The binder covers a mostly helical surface on a DUF6973 domain-containing protein from Enterococcus. Tryptophans, methionines and other side chains from neighbouring helices line this patch, with the start of the target chain at one edge.

Target sequence (possibly one domain of the protein): MATKRTNALYKNGLHNGNGDAFRHTYWNAEMATMLAGYGSSFNPSNGKTNAKRWADAHEENKNQPANEKQMDLFNNNVGRSIVNKKYSSKDLEKKALAKVDAGSCRRIVNNKVVATTKVR

Starting design, a 69-residue minibinder: SEEDARMVIDMLIYYAKAKGLNELVKKMEKAKKTHDNGEDALKDVLKVIKKTKDNKIKKFAKLLVEFMQ

Predicted complex (target, then binder):
């Protein structure tokens, strides 16, 4: 889902770049949405809280440099921040793209965590 | 990884419990305990999910497996 959409949309930045930021942002938006919908009504706050817990655990399980972890945690949070009501997968994708294009996400350039760009 | 596989299993059980899918929860917990290796346990849990009628947990499982990449 997230990887397939990322590879379709990005030629570049698939590792620590704009594409990677999109993948984390979109995945977390989808996760928060699915977890928001498991109860009797759609609960965005609960969905974000639970998605955060699992995404943070995944980042702790990875053997990765501290700056990559910082970047991934940031982008994961941006993705969750999208979910304030029930959006379709297509709408979540569009919103995640907009976040990356606007520089709201993070990437790594020369070992530094910096804003994303529109480059795909 | 072994740790990611166990995390995915726990998330699937959590989701099934929240949905009230009690028989599915029992089957997944049995599959989880049958193996010492988390990746083998995940394979059995995914087989249990493949047989279920609930399409939402199937979609969730696909999302979680992608997360492990």
């Amino acid at each position: 889902m997230a990887t397939k959409r990322t590879n379709a949309l990005y030629k570049n930045g698939l590792h620590n770049g704009n594409g990677d930021a999109f993948r984390h942002t979109y995945w977390n938006a989808e996760m928060a949405t699915m977890l928001a919908g498991y109860g009797s009504s759609f609960n965005p706050s609960n969905g974000k809280t639970n998605a955060k817990r699992w995404a943070d655990a995944h980042e702790e399980n990875k053997n990765q440099p501290a700056n990559e972890k910082q970047m991934d945690l940031f982008n994961n949070n941006v993705g969750r921040s999208i979910v304030n009501k029930k959006y379709s997968s297509k709408d979540l994708e569009k919103k995640a793209l907009a976040k990356v294009d606007a520089g709201s996400c993070r990437r790594i350039v020369n070992n530094k965590v910096v804003a994303t760009t529109k480059v795909r | 990884s072994e740790e990611d596989a166990r995390m995915v299993i726990d998330m699937l059980i959590y989701y099934a419990k929240a949905k009230g899918l009690n028989e599915l929860v029992k089957k997944m917990e049995k599959a989880k305990k049958t193996h010492d290796n988390g990746e083998d346990a995940l394979k059995d849990v995914l087989k249990v999910i493949k047989k279920t009628k609930d399409n939402k947990i199937k979609k969730f499982a696909k999302l979680l497996v992608e997360f492990m990449q």

The starting design meets the target through helices 1 and 4. All structures and binding outcomes here are computed predictions, not measurements. Each mutant is built from the running best, initially the starting design, and compared with it.

## Mutant 1: Y15F and K56D

Binder Tyr15, in helix 1, rests against target Tyr38, while Lys56, in helix 4, has no consistent partner. The mutant scores level with the running best and is not kept. Phe15 still meets target Tyr38, suggesting that the hydroxyl is dispensable. Asp56 only grazes target Met34, and binder Tyr14 loses its hydrogen bond to Tyr38.

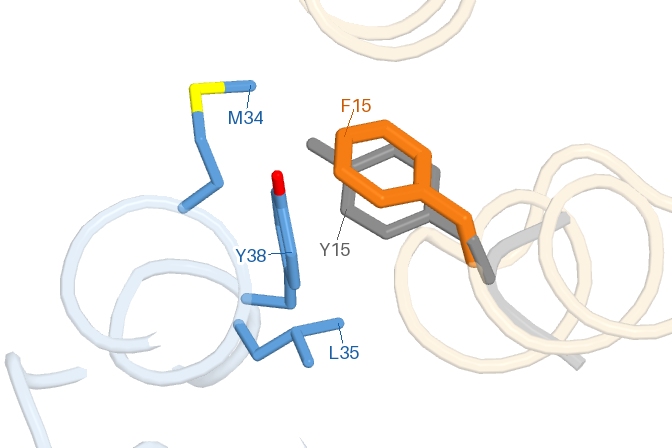
Y15F beside target Met34, Leu35 and Tyr38, with the old side chain gray, the new one orange and target residues blue. Only one of the repeated predictions is pictured each time, with dashes for its possible hydrogen bonds; the discussion ignores those that don't recur across predictions.

## Mutant 2: M7H, Y14N and L63R

In helix 1, Met7 touches target Trp54 and Ala57, and Tyr14 hydrogen-bonds to target Tyr38. In helix 4, Leu63 nestles among target Trp27, Glu30, Met31 and Met34. This combination scores below the running best, with no reliable binding arrangement predicted. A charged arginine in that largely oily site is a plausible cause, but the three substitutions cannot be separated.

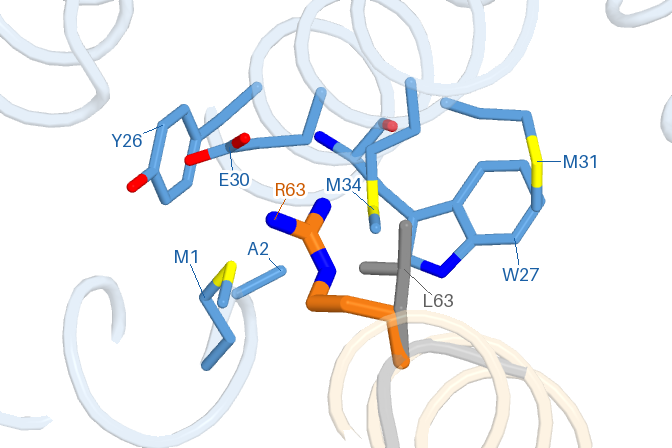
L63R overlaid on the earlier pose, near target Trp27, Glu30, Met31 and Met34.

## Mutant 3: F60L and F67Y

Both positions are in helix 4, where Phe60 lies against target Met31, Met34 and Leu35, and Phe67 against target Trp27 and His58. The mutant scores about even with the running best, which stays in place. Leu60 keeps both methionine contacts, and Tyr67 adds hydrogen bonds to target Glu59 and Asn76. Losses may offset that gain: Leu60 does not reach target Leu35, and binder Tyr14 gives up its bond to target Tyr38.

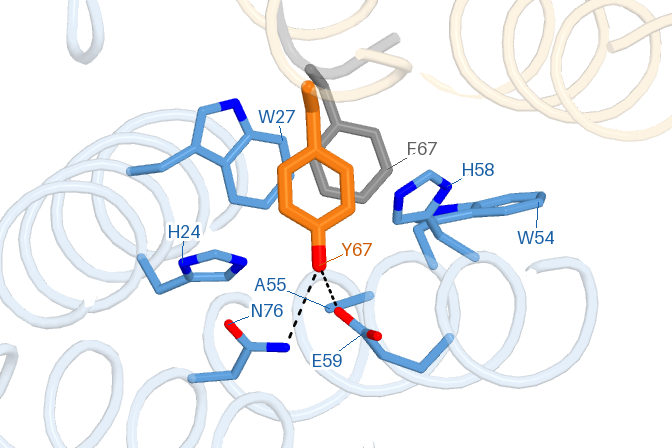
F67Y among target Trp27, His58, Glu59 and Asn76.

## Mutant 4: L63E

Binder Leu63 sits against target Trp27, Glu30, Met31 and Met34, and its backbone hydrogen-bonds to Trp27. With glutamate there, the design scores below the running best and cannot be placed confidently on the target. A carboxylate would probably shed water poorly among these nonpolar groups, and could repel target Glu30. Since arginine also appeared in a lower-scoring mutant, the site seems to disfavor either charge.

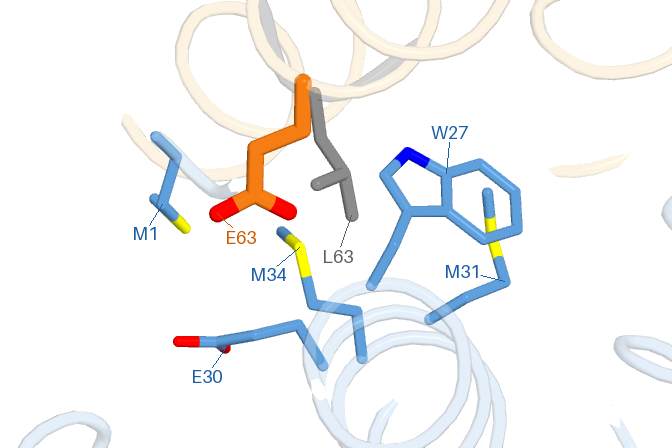
L63E overlaid on the earlier pose, near target Trp27, Glu30, Met31 and Met34.

## Mutant 5: F60W and Q69L

Binder Phe60 contacts target Met31, Met34 and Leu35, whereas Gln69, the last residue, makes no lasting contact. The pair scores below the running best, and its placement is uncertain. Tryptophan may be too bulky for a space that accepts phenylalanine or leucine, though Q69L could contribute.

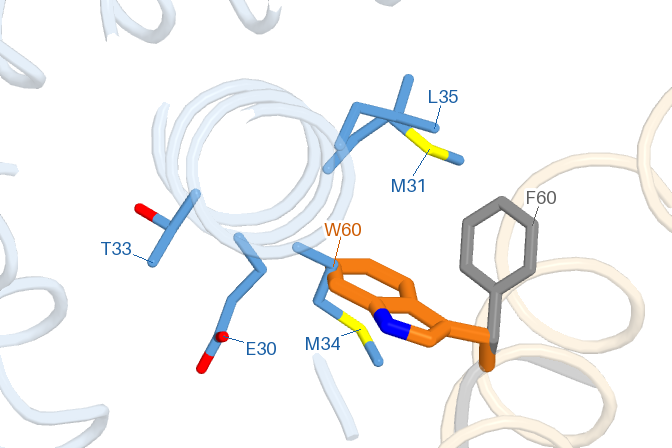
F60W overlaid on the earlier pose, beside target Met31, Met34 and Leu35.

## Mutant 6: Y15W and K19E

Binder Tyr15 and Lys19, a turn apart in helix 1, both lean on target Tyr38. Replacing them gives a design that scores below the running best and has no dependable pose. The larger ring might crowd Tyr38, or glutamate might cover it less well than lysine's long chain does.

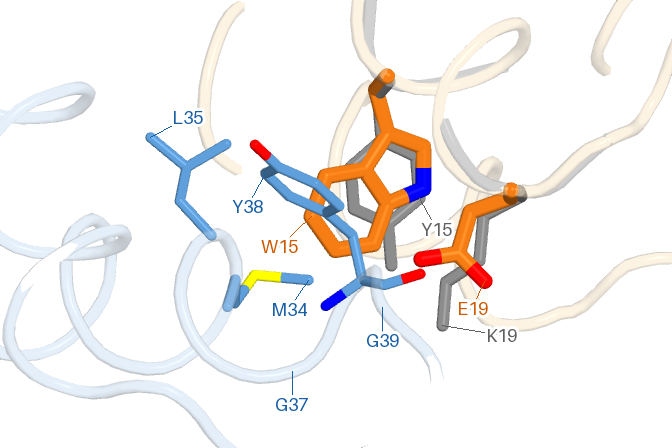
Y15W and K19E overlaid on the earlier pose, around target Leu35 and Tyr38.

## Mutant 7: M11W and F67L

Met11, in helix 1, touches target Trp54, and binder Phe67 meets target Trp27 and His58. The mutant scores below the running best, without a trustworthy predicted complex. Leucine removes a flat ring from aromatic surroundings, while tryptophan replaces a flexible chain with rigid bulk. Either could be responsible.

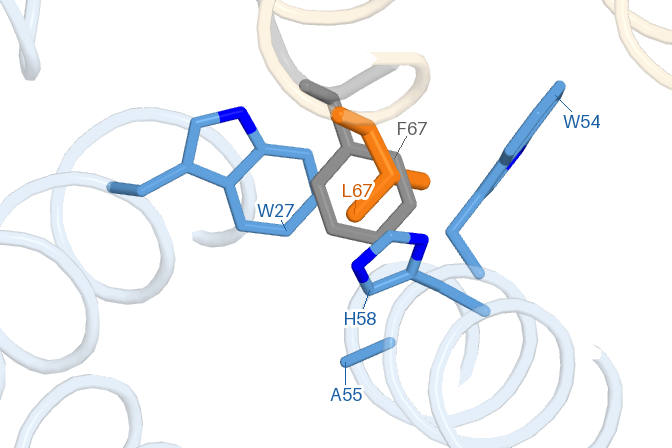
F67L near target Trp27, Trp54 and His58.

## Mutant 8: V8T, F60L and F67Y

Val8, in helix 1, has no regular target contact. Binder Phe60 covers target Met31, Met34 and Leu35, and Phe67 adjoins target Trp27 and His58. This mutant scores above the running best, and all three substitutions carry forward.

Tyr67 fits among target His24, Trp27, Trp54 and His58 and hydrogen-bonds to Glu59 and Asn76, as suits a ring with a polar tip. Leu60 touches target Met34, and binder Asp4 and Met68 gain packing against target His58 and Trp54, respectively. Only V8T distinguishes this design from mutant 3, so it makes the difference in this background. Yet Thr8 merely brushes target Trp54, and its own contacts do not explain why.

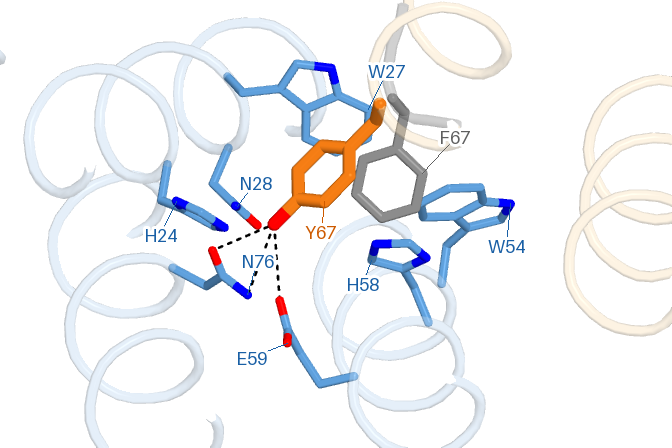
F67Y surrounded by target His24, Trp27, Trp54, His58, Glu59 and Asn76.

## Mutant 9: L64Q and E66D

In the running best, helix 4 sets Leu64 against target Trp27, Met31 and Trp54. Binder Glu66 lies along target Met1, Ala2 and Thr3, hydrogen-bonding to the last two. The double mutant scores above that design and replaces it.

Gln64 hydrogen-bonds to target Trp27, and Asp66 to the target backbone from Met1 through Lys4. Backbone NH groups at the start of a helix lack their usual partners, so a short acidic side chain plausibly caps them well. Binder Asp10 and Tyr14 also gain contact with target Trp54, while a few other contacts lapse. Neither substitution can be credited alone.

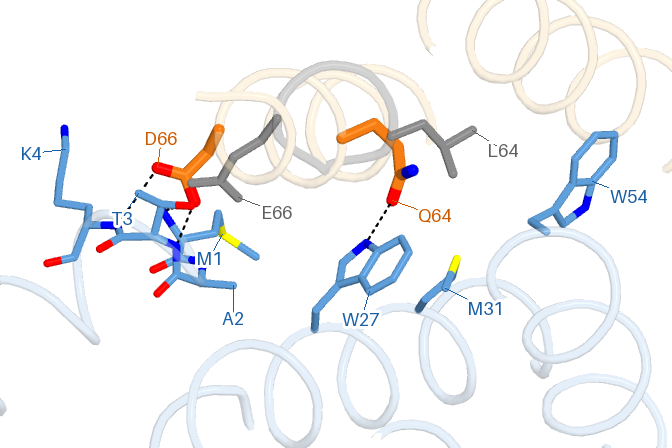
E66D and L64Q with target Met1 to Lys4, Trp27, Met31 and Trp54.

## Mutant 10: D4Q

Asp4, early in helix 1, hydrogen-bonds to target His58. Glutamine here scores above the running best and is carried forward. Gln4 retains the bond, packs against target His58 and Lys62, and forms a main-chain hydrogen bond with target Asn61. Binder Ser1 and Met7 also engage Asn61, though Met7 and Asp10 leave target Trp54. The longer, neutral side chain probably helps this end of the helix settle against the target loop.

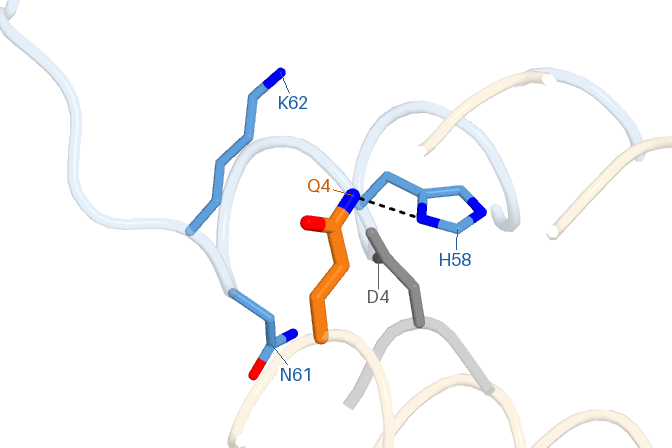
D4Q beside target His58, Asn61 and Lys62.

## Mutant 11: E3Y and D66V

Binder Glu3 touches target Asn61. Binder Asp66 hydrogen-bonds to target Ala2 and Thr3 and also contacts Met1 and Trp27. The mutant scores far below the running best, and no convincing pose emerges. Valine's side chain cannot accept hydrogen bonds, so loss of the helix cap is a likely cause, although E3Y may contribute.

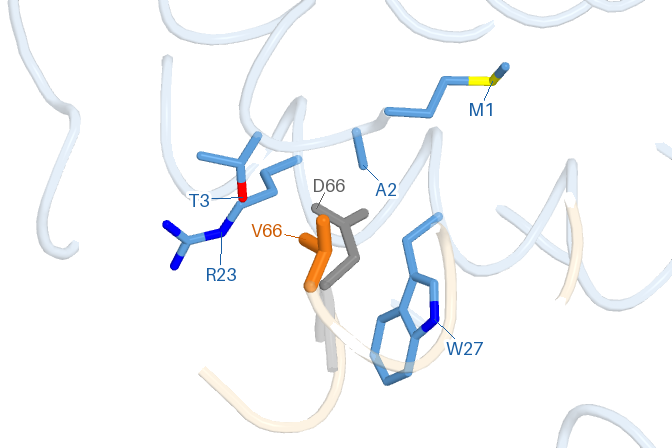
D66V near target Met1, Ala2, Thr3 and Trp27.

## Mutant 12: K62D and D66V

Binder Lys62, in helix 4, rests on target Met1, beside the hydrogen bonds from binder Asp66 to target Ala2 and Thr3. Changing both leaves the design scoring far below the running best, with its position unresolved. Valine has now fared badly with two different partners, which strengthens the suspicion that position 66 needs its carboxylate.

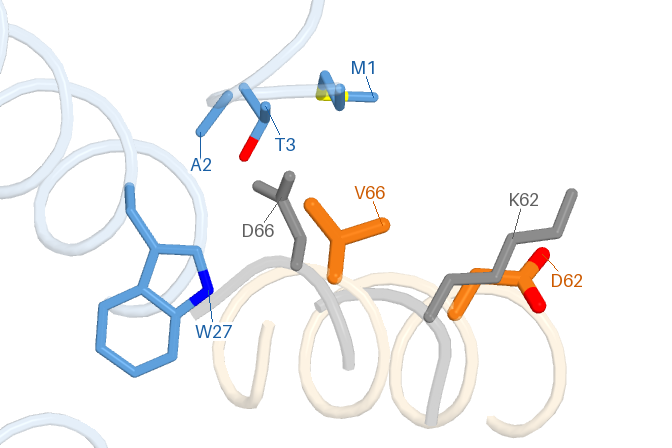
D66V and K62D beside target Met1, Ala2, Thr3 and Trp27.

## Mutant 13: M7H and Y14M

Binder Met7 now touches target Ala57, His58 and Asn61, while Tyr14 only skims target Arg53. The mutant scores above the running best, so both substitutions are kept. His7 contacts target Ala57 and Asn61, and Met14 has no stable partner. A polar ring may suit the edge of the loop, but the contacts do not account for the gain. M7H was also in mutant 2, whose result may therefore reflect its other substitutions or the earlier background.

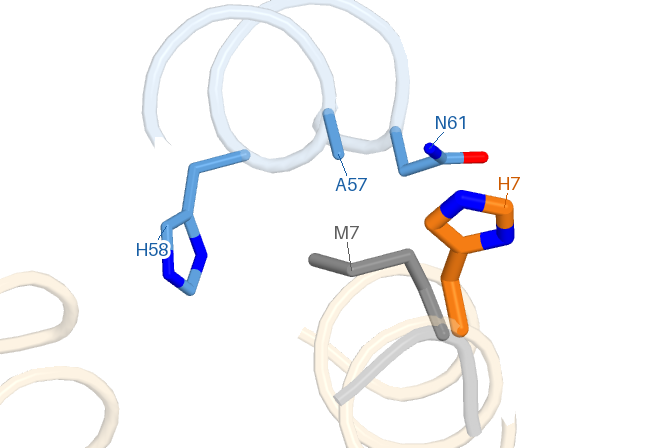
M7H next to target Ala57, His58 and Asn61.

## Mutant 14: D66S

Binder Asp66 hydrogen-bonds to the backbone of target Ala2 and Thr3 and touches Met1 and Trp27. The serine mutant scores far below the running best and lacks a credible pose. This substitution isolates the position, and a small hydroxyl is evidently not enough. Aspartate and the original glutamate both offer two charged oxygens, probably a better match for the target's exposed NH groups than serine or valine.

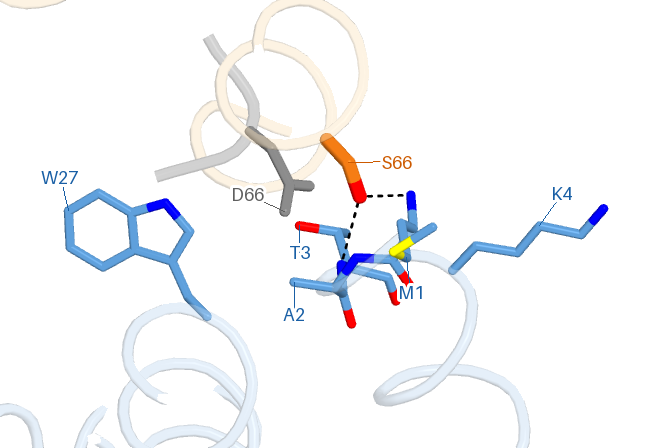
D66S beside target Met1 to Lys4 and Trp27.

## Mutant 15: E3K, T8I and L12I

Along helix 1, Glu3 lightly touches target Asn61, Thr8 grazes target His58, and Leu12 lies against target Trp54. Together the substitutions score far below the running best. Lys3 packs against Asn61, Ile8 against Trp54 and His58, and Ile12 against Trp54, but binder Gln4 loses its packing with target His58 and Lys62. That loss may matter, though the cause is unclear. Added contacts do not guarantee stronger predicted binding.

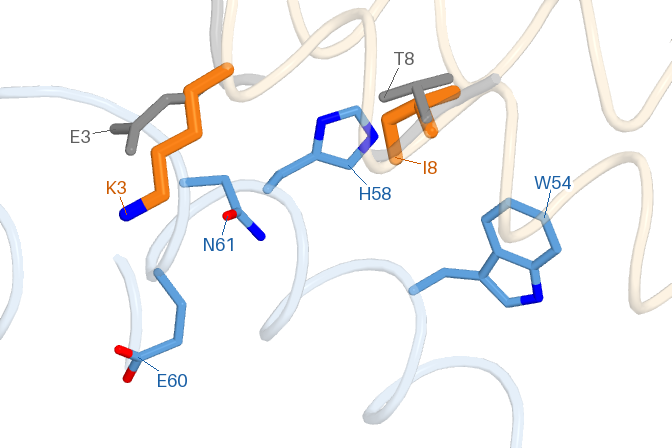
T8I and E3K near target Trp54, His58, Glu60 and Asn61.

## Mutant 16: T8S, L63D and Y67R

Binder Thr8 has slight contact with target His58, and Leu63 sits among target Met1, Trp27, Met31 and Met34. Binder Tyr67 packs with target His24, Trp27 and His58 and hydrogen-bonds to Glu59 and Asn76. The mutant scores far below the running best, with no reliable placement. Two well-packed side chains become charged at once. Asp63 probably shares the difficulty of Glu63, but the individual effects are unknown.

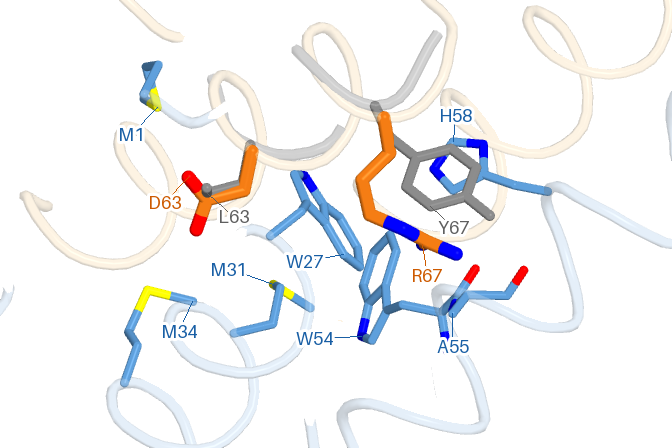
Y67R and L63D overlaid on the earlier pose, near target Trp27, Met31, Met34 and His58.

## Mutant 17: S1L, K62H and Y67N

Binder Ser1 hydrogen-bonds to the backbone of target Asn61, and binder Lys62 touches target Met1. Binder Tyr67 spans from target Trp27 to Glu59 and Asn76. This trio scores far below the running best, and the binder shifts. His62 keeps the Met1 contact, but Leu1 has no steady partner. Asn67 touches target Trp27 and bonds to Arg23, apparently too short to reach Glu59 and Asn76. Binder Gln4 also loses its bonds to target His58 and Asn61, so both helices seem less well anchored.

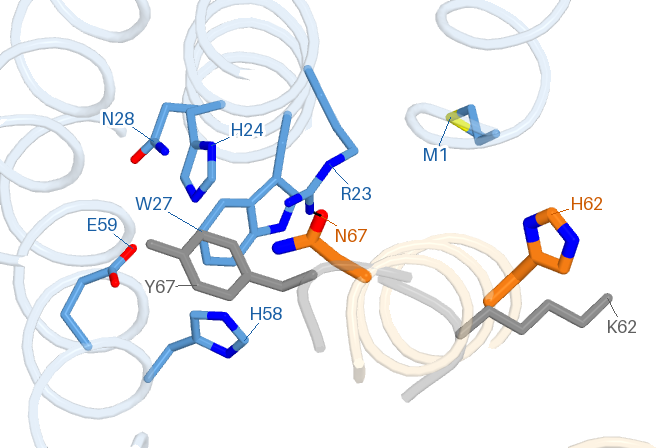
Y67N and K62H among target Met1, Arg23, Trp27, His58 and Glu59.

## Mutant 18: Q64Y

In the running best, binder Gln64 lies against target Trp54 and hydrogen-bonds to target His58. Tyrosine scores far below it. Tyr64 packs with target Met31 and Trp54 but lacks the His58 bond, and binder Gln4 and His7 lose contacts with the target loop at Asn61 and Lys62. Since leucine also lacked that bond and was tolerated earlier, the ring's bulk may be the problem, nudging helix 1 out of place.

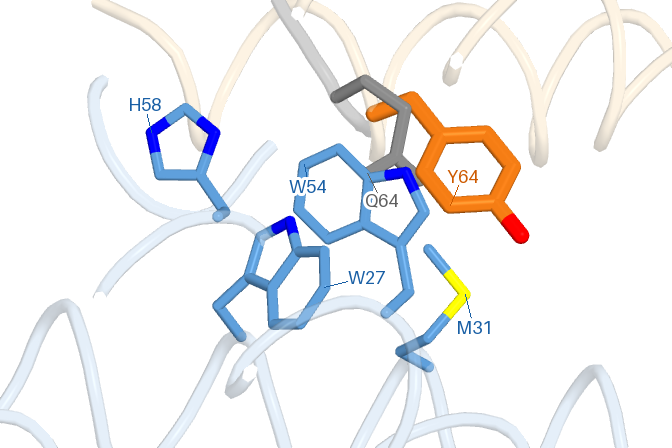
Q64Y among target Trp27, Met31, Trp54 and His58.

## Mutant 19: Y15R and M68A

Binder Tyr15 now only brushes target Tyr38 and Trp54, while Met68, in helix 4, rests on target His58. The mutant scores far below the running best. Arg15 forms hydrogen bonds with target Tyr38 and Asn50, but Ala68 makes no persistent contact. Binder Gln4 loses its main-chain bond to target Asn61 and its contact with target Lys62, gaining others nearby. Either substitution could have disturbed this end of the interface.

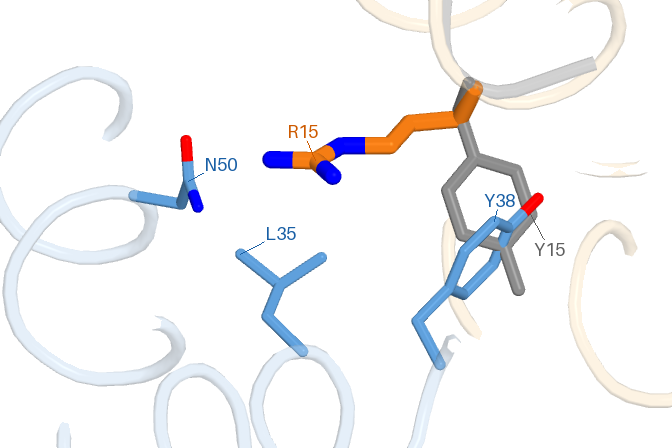
Y15R with the old binder overlaid on the new pose, near target Leu35, Tyr38 and Asn50.

## What the predictions favor

The best design is mutant 13, which carries D4Q, M7H, V8T, Y14M, F60L, L64Q, E66D and F67Y. It scores far above the starting design, and its interface is predicted with confidence.

Final sequence: SEEQARHTIDMLIMYAKAKGLNELVKKMEKAKKTHDNGEDALKDVLKVIKKTKDNKIKKLAKLQVDYMQ

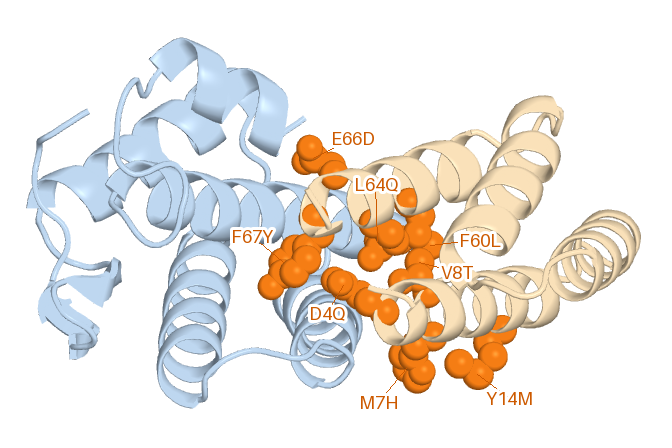
The final complex, with the target pale blue, the binder pale orange and side chains that differ from the start as orange spheres.

On helix 4, the predictions favor an acidic residue at binder position 66, with aspartate capping the target helix at Ala2 and Thr3. Leucine suits position 63, among target Trp27, Met31 and Met34, and a medium-sized nonpolar residue suits position 60. Position 67 appears to want an aromatic ring against target Trp27 and His58, with tyrosine also reaching Glu59 and Asn76. Glutamine fits position 64, between target Trp54 and His58.

On helix 1, they favor glutamine at position 4, against target His58 and the adjoining loop, and threonine at position 8. Ser1 and His7 engage target Asn61, while Met11 and Leu12 cover target Trp54.

The clearest things to avoid are serine at binder position 66, glutamate at 63 and tyrosine at 64, each tested alone. Combined substitutions also argue against valine at 66, other charges at 63, tryptophan at 60 and a nonaromatic residue at 67. New contacts near target Tyr38 do not appear to make up for loosening the binder's hold around target His58 and Asn61.